# A nanobody against a HEAT repeat from Listeria fleischmannii

The starting nanobody lay across a mostly helical surface of its target, a HEAT repeat protein from Listeria fleischmannii, using all three CDRs and part of its framework.

Target sequence: MLFRRKSFRSSRSRVSRGLNESDELVRIAAIEIIQEQKDLRQLTKIMELLKNDENELVRCFAGEAIGVLSENLIEFLEERIPFEVDSLALVGIYSSLYKLGRKEYLIPLLTLLKDDYHIMVIRTIIALKEILSLENQDLIFEAITRLKSQDLPVSINDALARCFPENHA

Starting nanobody: EVQLVESGGGLVQPGGSLRLSCAASDYTSNTIYTGWYRQAPGKGREFVAAIFGGGSTNYADSVKGRFTISRDNSKNTVYLQMNSLRAEDTAVYYCAAQYIYSPGKRYWGQGTQVTVSS

Backbone model:
């Protein structure tokens, strides 16, 4: 049976159309599904979202997905940095660059824990949990411990409890 | 406060060359990137070139093969060598940098005028 790709409402077609929905939460959910399924066929659309999506959180998730979906987009990720200022996209870009072997991006990522933008801090906590390893754990745990010593909003404390429960010490 | 000071702009004929300099008050070895942007009259500011902390470079398509970005960390200076200049390269050129210790922030210079005219 030959499958035609056009307007078919398959599960993959439904996810691909989710990348174009006006609701940013729907676009984010689609990116997460593509990343979880490692659907490399959507990589070009994910790259377009990082470059062009109006929503910084969508660009953050697109940036994170690239580090999972590709082994050779370091130059593409780096070239996005000059276009992002005070943007959640930098979390996704720096974490993916680290995942792809550019370990110098750990320090910029850790430094985003000090940002005044609470959503930036939350996304950074999540990204640090995802890259946590024996090689980097001393630096990550030091930064997380310093953050936990502060009087923090409930939302940041919740992210810390989910990603770095005290049993990591 | 980081200060970036551009120099080297001027008037040049088509096909000519200029070298822009961006002197930084803080160490260029502590940057995520240092880059150049330009703004022509009546247009928005656009990316030209960047050099990253690891030495990799990136260029806008319109300048690839004609412009070269480089860095001298001993002088805390980033350069833009501009060859084969065209009338459409006429703009105010701005240096910008993001630093490791403030990775979400971008610092700007005051700009230097480049005019390419017969």
């Amino acid at each position: 049976m030959l499958f035609r790709r056009k307007s078919f409402r398959s599960s993959r077609s439904r996810v691909s159309r989710g990348l174009n929905e006006s609701d940013e939460l729907v676009r984010i959910a689609a990116i997460e599904i593509i990343q979880e399924q490692k659907d490399l066929r959507q990589l070009t659309k994910i790259m377009e979202l990082l470059k062009n999506d109006e929503n910084e959180l969508v660009r953050c998730f697109a940036g994170e997905a690239i580090g999972v979906l590709s082994e050779n987009l370091i130059e593409f990720l780096e070239e996005r940095i000059p276009f992002e200022v005070d943007s959640l996209a930098l979390v996704g870009i720096y974490s993916s660059l680290y995942k792809l072997g550019r370990k110098e991006y750990l320090i910029p990522l850790l430094t985003l824990l000090k940002d005044d933008y609470h959503i930036m801090v939350i996304r950074t906590i999540i990204a640090l949990k995802e890259i946590l390893s024996l090689e980097n754990q001393d630096l990550i745990f030091e930064a997380i411990t310093r953050l936990k010593s502060q009087d923090l909003p409930v939302s940041i404390n919740d992210a810390l409890a989910r990603c770095f429960p005290e049993n990591h010490a | 406060e980081v200060q970036l000071v551009e120099s080297g702009g001027g008037l040049v004929q088509p096909g000519g060359s200029l070298r822009l300099s961006c002197a930084a008050s803080d160490y260029t070895s502590n940057t995520i990137y240092t880059g150049w942007y330009r703004q022509a009259p009546g247009k928005g500011r656009e990316f030209v070139a960047a050099i990253f902390g690891g030495g990799s470079t990136n260029y806008a398509d319109s300048v690839k093969g004609r412009f070269t970005i480089s860095r001298d960390n001993s002088k805390n200076t980033v350069y833009l060598q501009m060859n084969s200049l065209r009338a459409e390269d006429t703009a105010v050129y701005y240096c910008a940098a993001q630093y490791i210790y403030s990775p979400g922030k971008r610092y700007w210079g005051q700009g230097t005028q480049v005019t390419v005219s017969s």

All structures and binding outcomes here were predicted by computer, not measured. Numbering is sequential along each chain and follows no antibody scheme.

The target's Pro82 sat at the centre. The binder's Tyr33, Phe47 and Phe52 packed around it, while Tyr37 and Arg106 hydrogen-bonded to its backbone. On one side, CDR2 met the target's acidic Glu78 and Glu79. On the other, CDR3 and Ile32 of CDR1 covered a patch around the target's Tyr94 and Pro108. Each round began from the best design so far, the template.

## Round 1: P103K

P103K, in CDR3, ranked far worse than the start. The proline had rested against the target's Tyr94, Pro108, Thr111 and Leu112, with a backbone hydrogen bond to Tyr94. With lysine no reliable pose emerged, suggesting that a long, charged chain fitted this largely nonpolar site poorly.

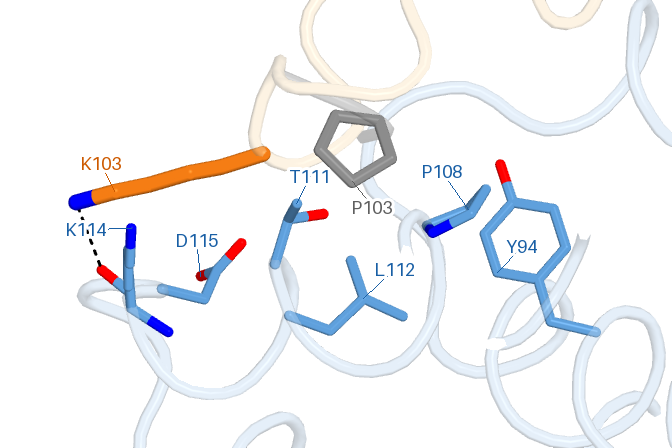
P103K, with the old side chain gray, the new one orange, and target residues including Tyr94, Pro108 and Leu112 blue. Dashes in these pictures mark polar contacts in a single prediction; a bond that most other predictions lack is treated as absent in the text.

## Round 2: Y33G and R106N

Pairing Y33G in CDR1 with R106N in CDR3 also ranked far worse, and the binder could not be placed with confidence. Tyr33 had covered the target's Ile81 and Pro82, while Arg106 had reached its Pro82 backbone and Val85. Shortening both probably stripped support from the centre.

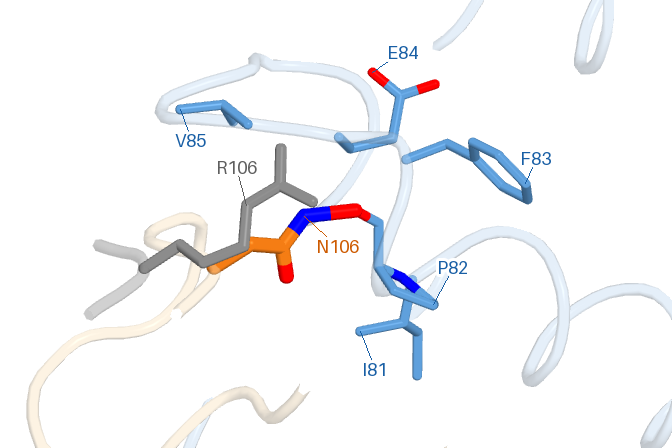
R106N beside target Pro82, Glu84 and Val85.

## Round 3: Y33W and Y101R

With Y33W and Y101R, the design ranked better and became the template. Tryptophan kept the packing on the target's Ile81 and Pro82, and CDR3 position 101 only grazed target Thr111 before and after. The binder's Gln98 lost a hydrogen bond to the target's Glu84 backbone. The broader ring may have helped, but neither substitution was tested alone.

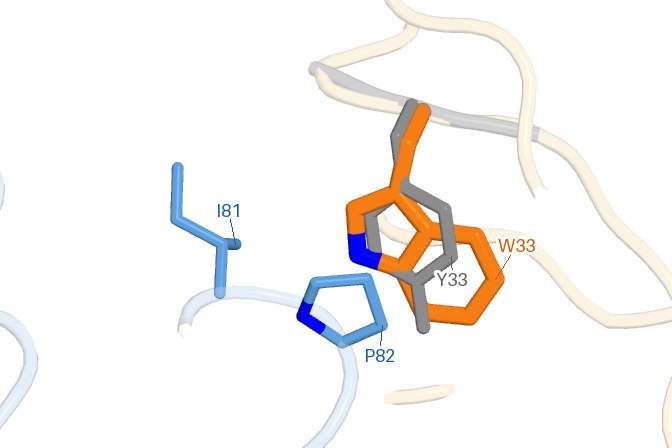
Y33W beside target Ile81 and Pro82.

## Round 4: F52Q and R101L

F52Q with R101L ranked far worse than the new template, leaving the pose uncertain. In CDR2, Phe52 had spanned the target's Glu78, Ile81 and Pro82, whereas the binder's Arg101 had made little contact. Trading the ring for a polar amide seemed the likelier cause.

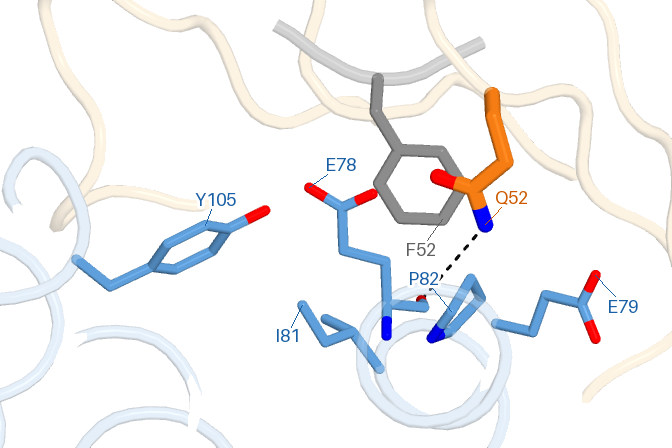
F52Q with target Glu78, Ile81 and Pro82.

## Round 5: F52L and P103T

The combination of F52L and P103T ranked far worse. In a shifted pose, leucine touched the target's Glu79 instead of Ile81, and threonine merely brushed its Ile107 and Thr111, losing the bond to Tyr94. The binder's Ile32 also left its hydrophobic patch, and new packing around target Pro82, Phe83 and Val85 apparently did not compensate.

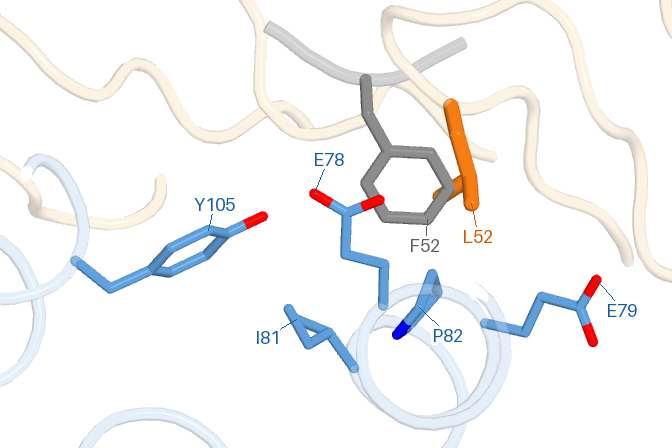
F52L near target Glu78, Glu79, Ile81 and Pro82.

## Round 6: I32T and F52M

I32T plus F52M ranked about level with the template, which was retained. The binder shifted, taking position 32 from the target's Ile81, Tyr94 and Pro108 to Glu78, and leaving methionine against Glu79 alone. The binder's Ser56 switched its hydrogen bond to that same glutamate. New packing on target Val85 and Pro82 may have offset the losses.

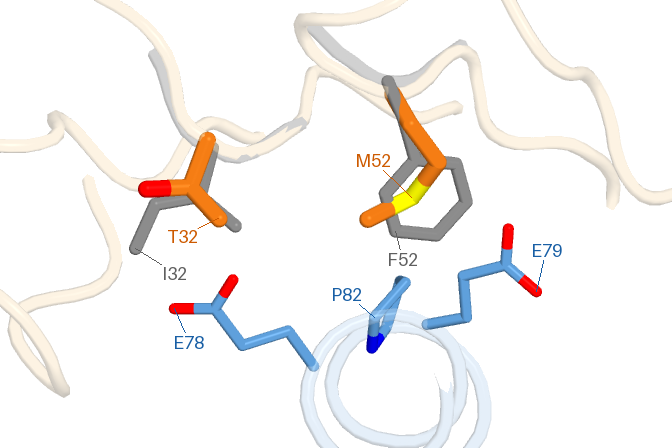
F52M and I32T near target Glu78, Glu79 and Pro82, with the old binder laid onto the new pose.

## Round 7: I32L and P103H

Introducing I32L and P103H made the design rank far worse, with no dependable pose. Leucine kept the hydrophobic character that had faced the target's Ile81, Tyr94 and Pro108 but changed the branching, while histidine replaced compact proline with a larger, polar ring. Either could have disturbed the fit.

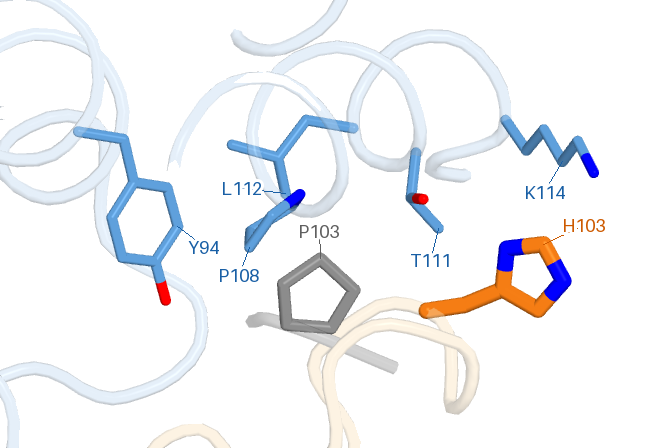
P103H laid onto the earlier pose, near target Tyr94, Pro108 and Thr111.

## Round 8: P103W

On its own, P103W ranked far worse. No convincing complex remained to replace the proline's contacts with target Tyr94 and Pro108. Since a large aromatic fared as poorly as lysine, limited room looked a better explanation than charge alone.

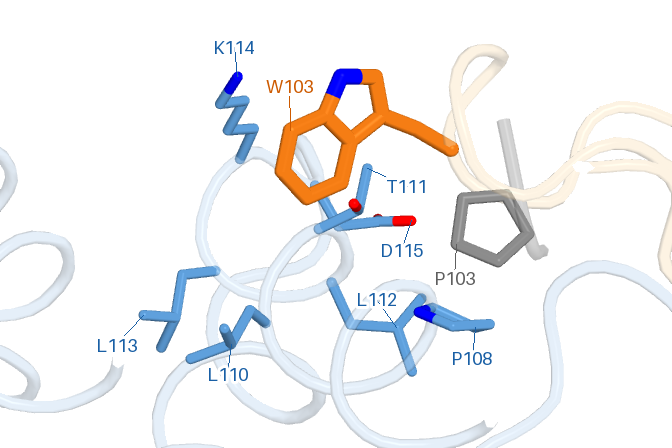
P103W laid onto the earlier pose, near target Pro108, Thr111 and Leu112.

## Round 9: N58R

The CDR2 substitution N58R ranked far worse. Asparagine had simply leaned on the target's Glu79. Arginine kept that contact, formed a salt bridge with target Glu78, and added packing and a backbone hydrogen bond at Glu75. These seemingly favorable contacts did not explain the result, although exposed salt bridges often barely repay the cost of shedding water and ordering a flexible chain.

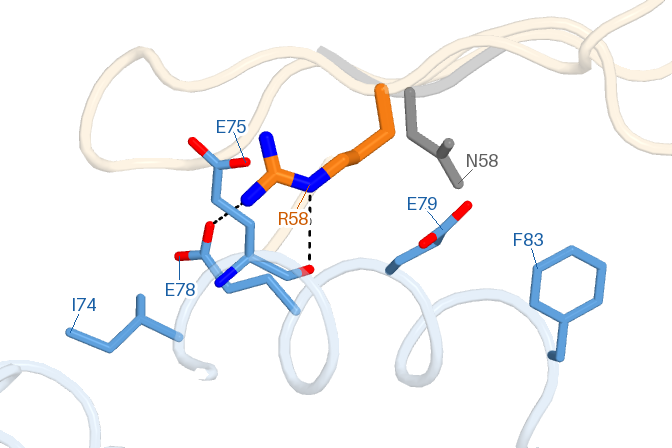
N58R among target Glu75, Glu78 and Glu79.

## Round 10: I32W and R106I

Together, I32W and R106I ranked far worse and gave no trustworthy pose. Tryptophan may have been too bulky for the isoleucine's place among the target's Ile81, Tyr94 and Pro108. At binder position 106, isoleucine had no side-chain donor to offer the target's Pro82 backbone.

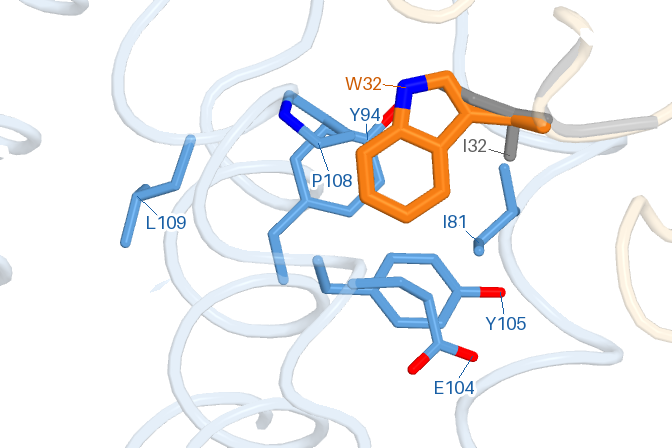
I32W laid onto the earlier pose, near target Ile81, Tyr94 and Pro108.

## Round 11: W33Y and N58R

The reversion W33Y, combined with N58R, ranked far worse. Tyrosine covered the target's Ile81 and Pro82 as tryptophan had, and arginine now made salt bridges to both Glu78 and Glu79. Given round 9, the arginine could have been enough to cause the drop.

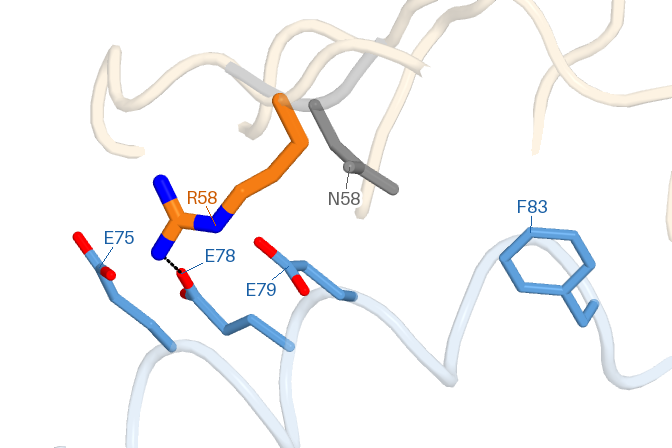
N58R with target Glu75, Glu78, Glu79 and Phe83.

## Round 12: N58F

N58F ranked better and was carried forward. Where asparagine had met only the target's Glu79, phenylalanine lay across Glu75, Glu78 and Glu79. Glutamate has a nonpolar stem beneath its charged tip, and this stretch of helix seemed to reward a rigid ring covering those stems more than a complementary charge.

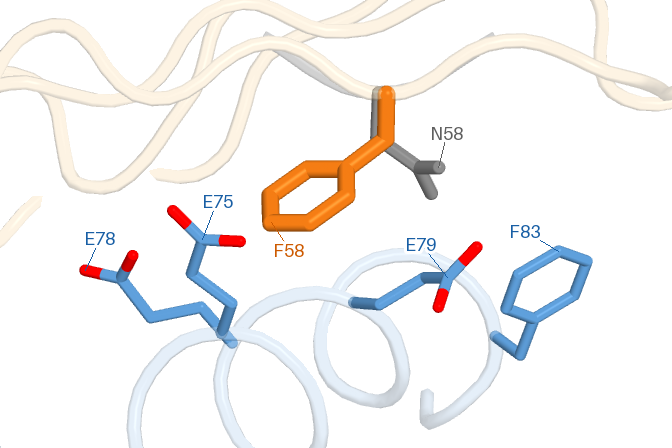
N58F among target Glu75, Glu78 and Glu79.

## Round 13: P103V

Against the updated template, P103V ranked far worse, and its placement was unresolved. Valine is nonpolar and close to proline in size, so hydrophobicity was evidently not enough. Its branching may have crowded the site or altered the backbone that had bonded to the target's Tyr94.

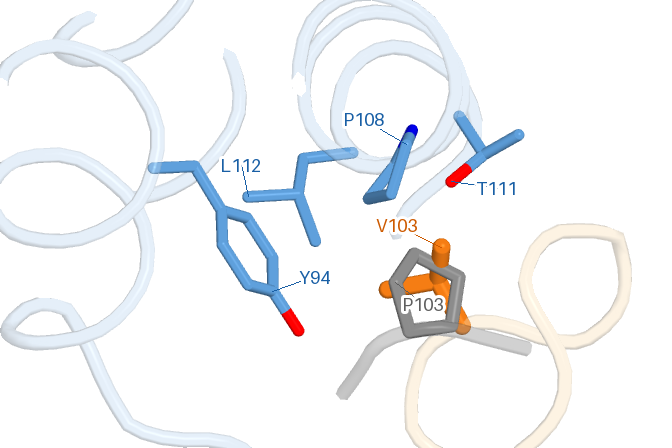
P103V with target Tyr94, Pro108, Thr111 and Leu112.

## Round 14: Q98G and P103S

Two CDR3 substitutions, Q98G and P103S, ranked better and entered the template. Serine kept the backbone hydrogen bond to the target's Tyr94 and the packing on Tyr94 and Pro108, and exchanged contacts with Thr111 and Leu112 for a hydrogen bond to the Pro108 backbone. The binder's Gln98 had only skimmed the target, and glycine made no lasting contact. The new bond, a freer loop or both may have contributed.

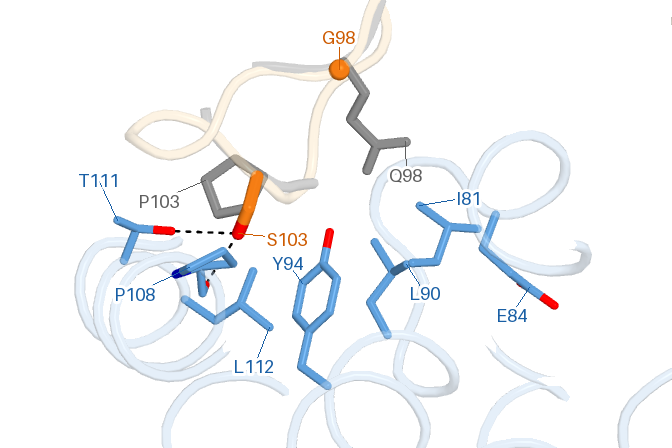
P103S and Q98G with target Ile81, Glu84, Tyr94 and Pro108.

## Round 15: F52R and K105H

The variant carrying F52R and K105H ranked far worse and lacked a reliable pose. Arginine put a charge where the ring had covered the target's Ile81 and Pro82. In CDR3, a shorter, mostly neutral histidine was unlikely to preserve the lysine's salt bridge to target Asp86. The two effects could not be separated.

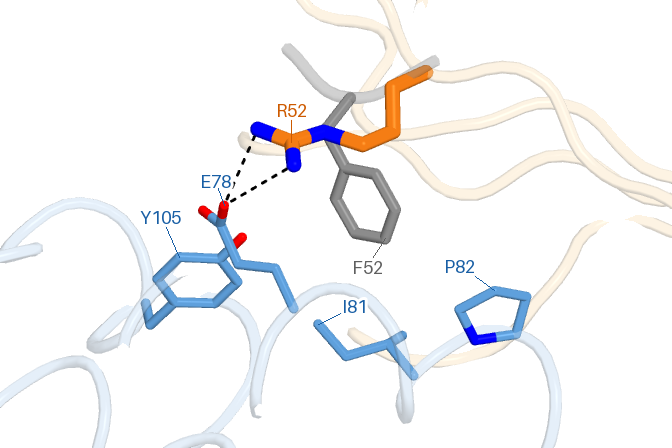
F52R near target Glu78, Ile81 and Pro82.

## Round 16: I32L and F52W

I32L with F52W ranked far worse, with no settled placement. Isoleucine had fitted against the target's Ile81, Tyr94, Tyr105 and Pro108, and phenylalanine against its Glu78, Ile81 and Pro82. Both replacements were hydrophobic, which pointed to shape as the problem at one or both sites.

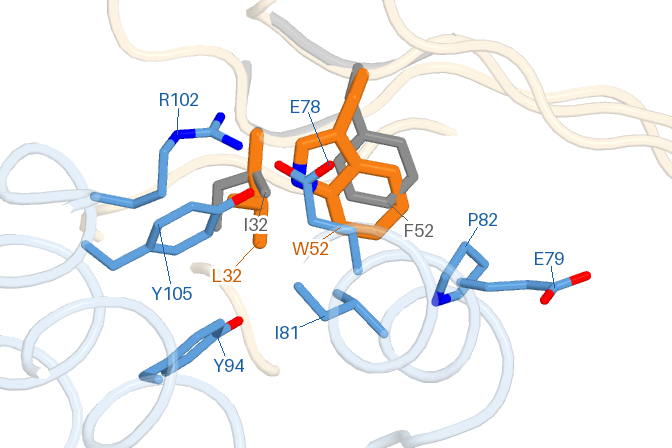
F52W and I32L laid onto the earlier pose, near target Ile81, Pro82, Tyr94 and Tyr105.

## The final design

The best design came from round 14 and carried Y33W, N58F, Q98G, Y101R and P103S. It ranked far better than the start, with a confidently predicted interface.

Final sequence: EVQLVESGGGLVQPGGSLRLSCAASDYTSNTIWTGWYRQAPGKGREFVAAIFGGGSTFYADSVKGRFTISRDNSKNTVYLQMNSLRAEDTAVYYCAAGYIRSSGKRYWGQGTQVTVSS

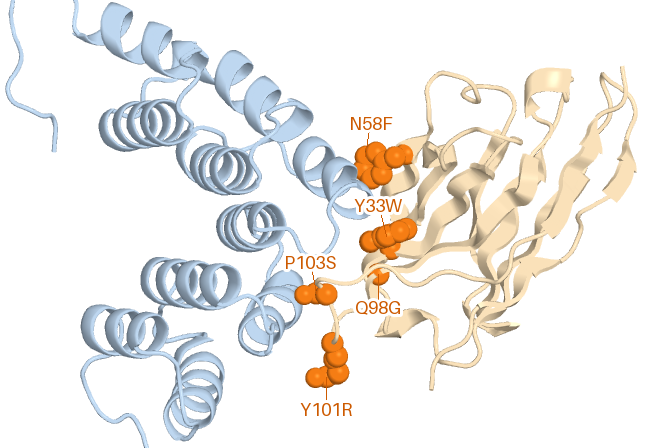
The final complex, with the target pale blue, the binder pale orange, and side chains that differ from the start as orange spheres.

## What this target wants from a binder

The predictions favored an aromatic enclosure for the target's Pro82, made by the binder's Trp33, Phe47 and Phe52, with Tyr37 and Arg106 bonding to the proline's backbone. Across the target's Glu75, Glu78 and Glu79 they favored phenylalanine at binder position 58, the only gain traced to a single substitution.

Around the target's Tyr94 and Pro108, the preferred binder had Ile32, Ile100 and a compact residue at 103, either proline or, alongside Gly98, serine. Its Gly104 and Lys105 held the target's Asp86 through a backbone hydrogen bond and a salt bridge.

The predictions argued most clearly against arginine at binder position 58 and large or branched side chains at 103. Replacing the binder's Ile32, Phe52 or Arg106 never improved the ranking, though each was changed only alongside another substitution.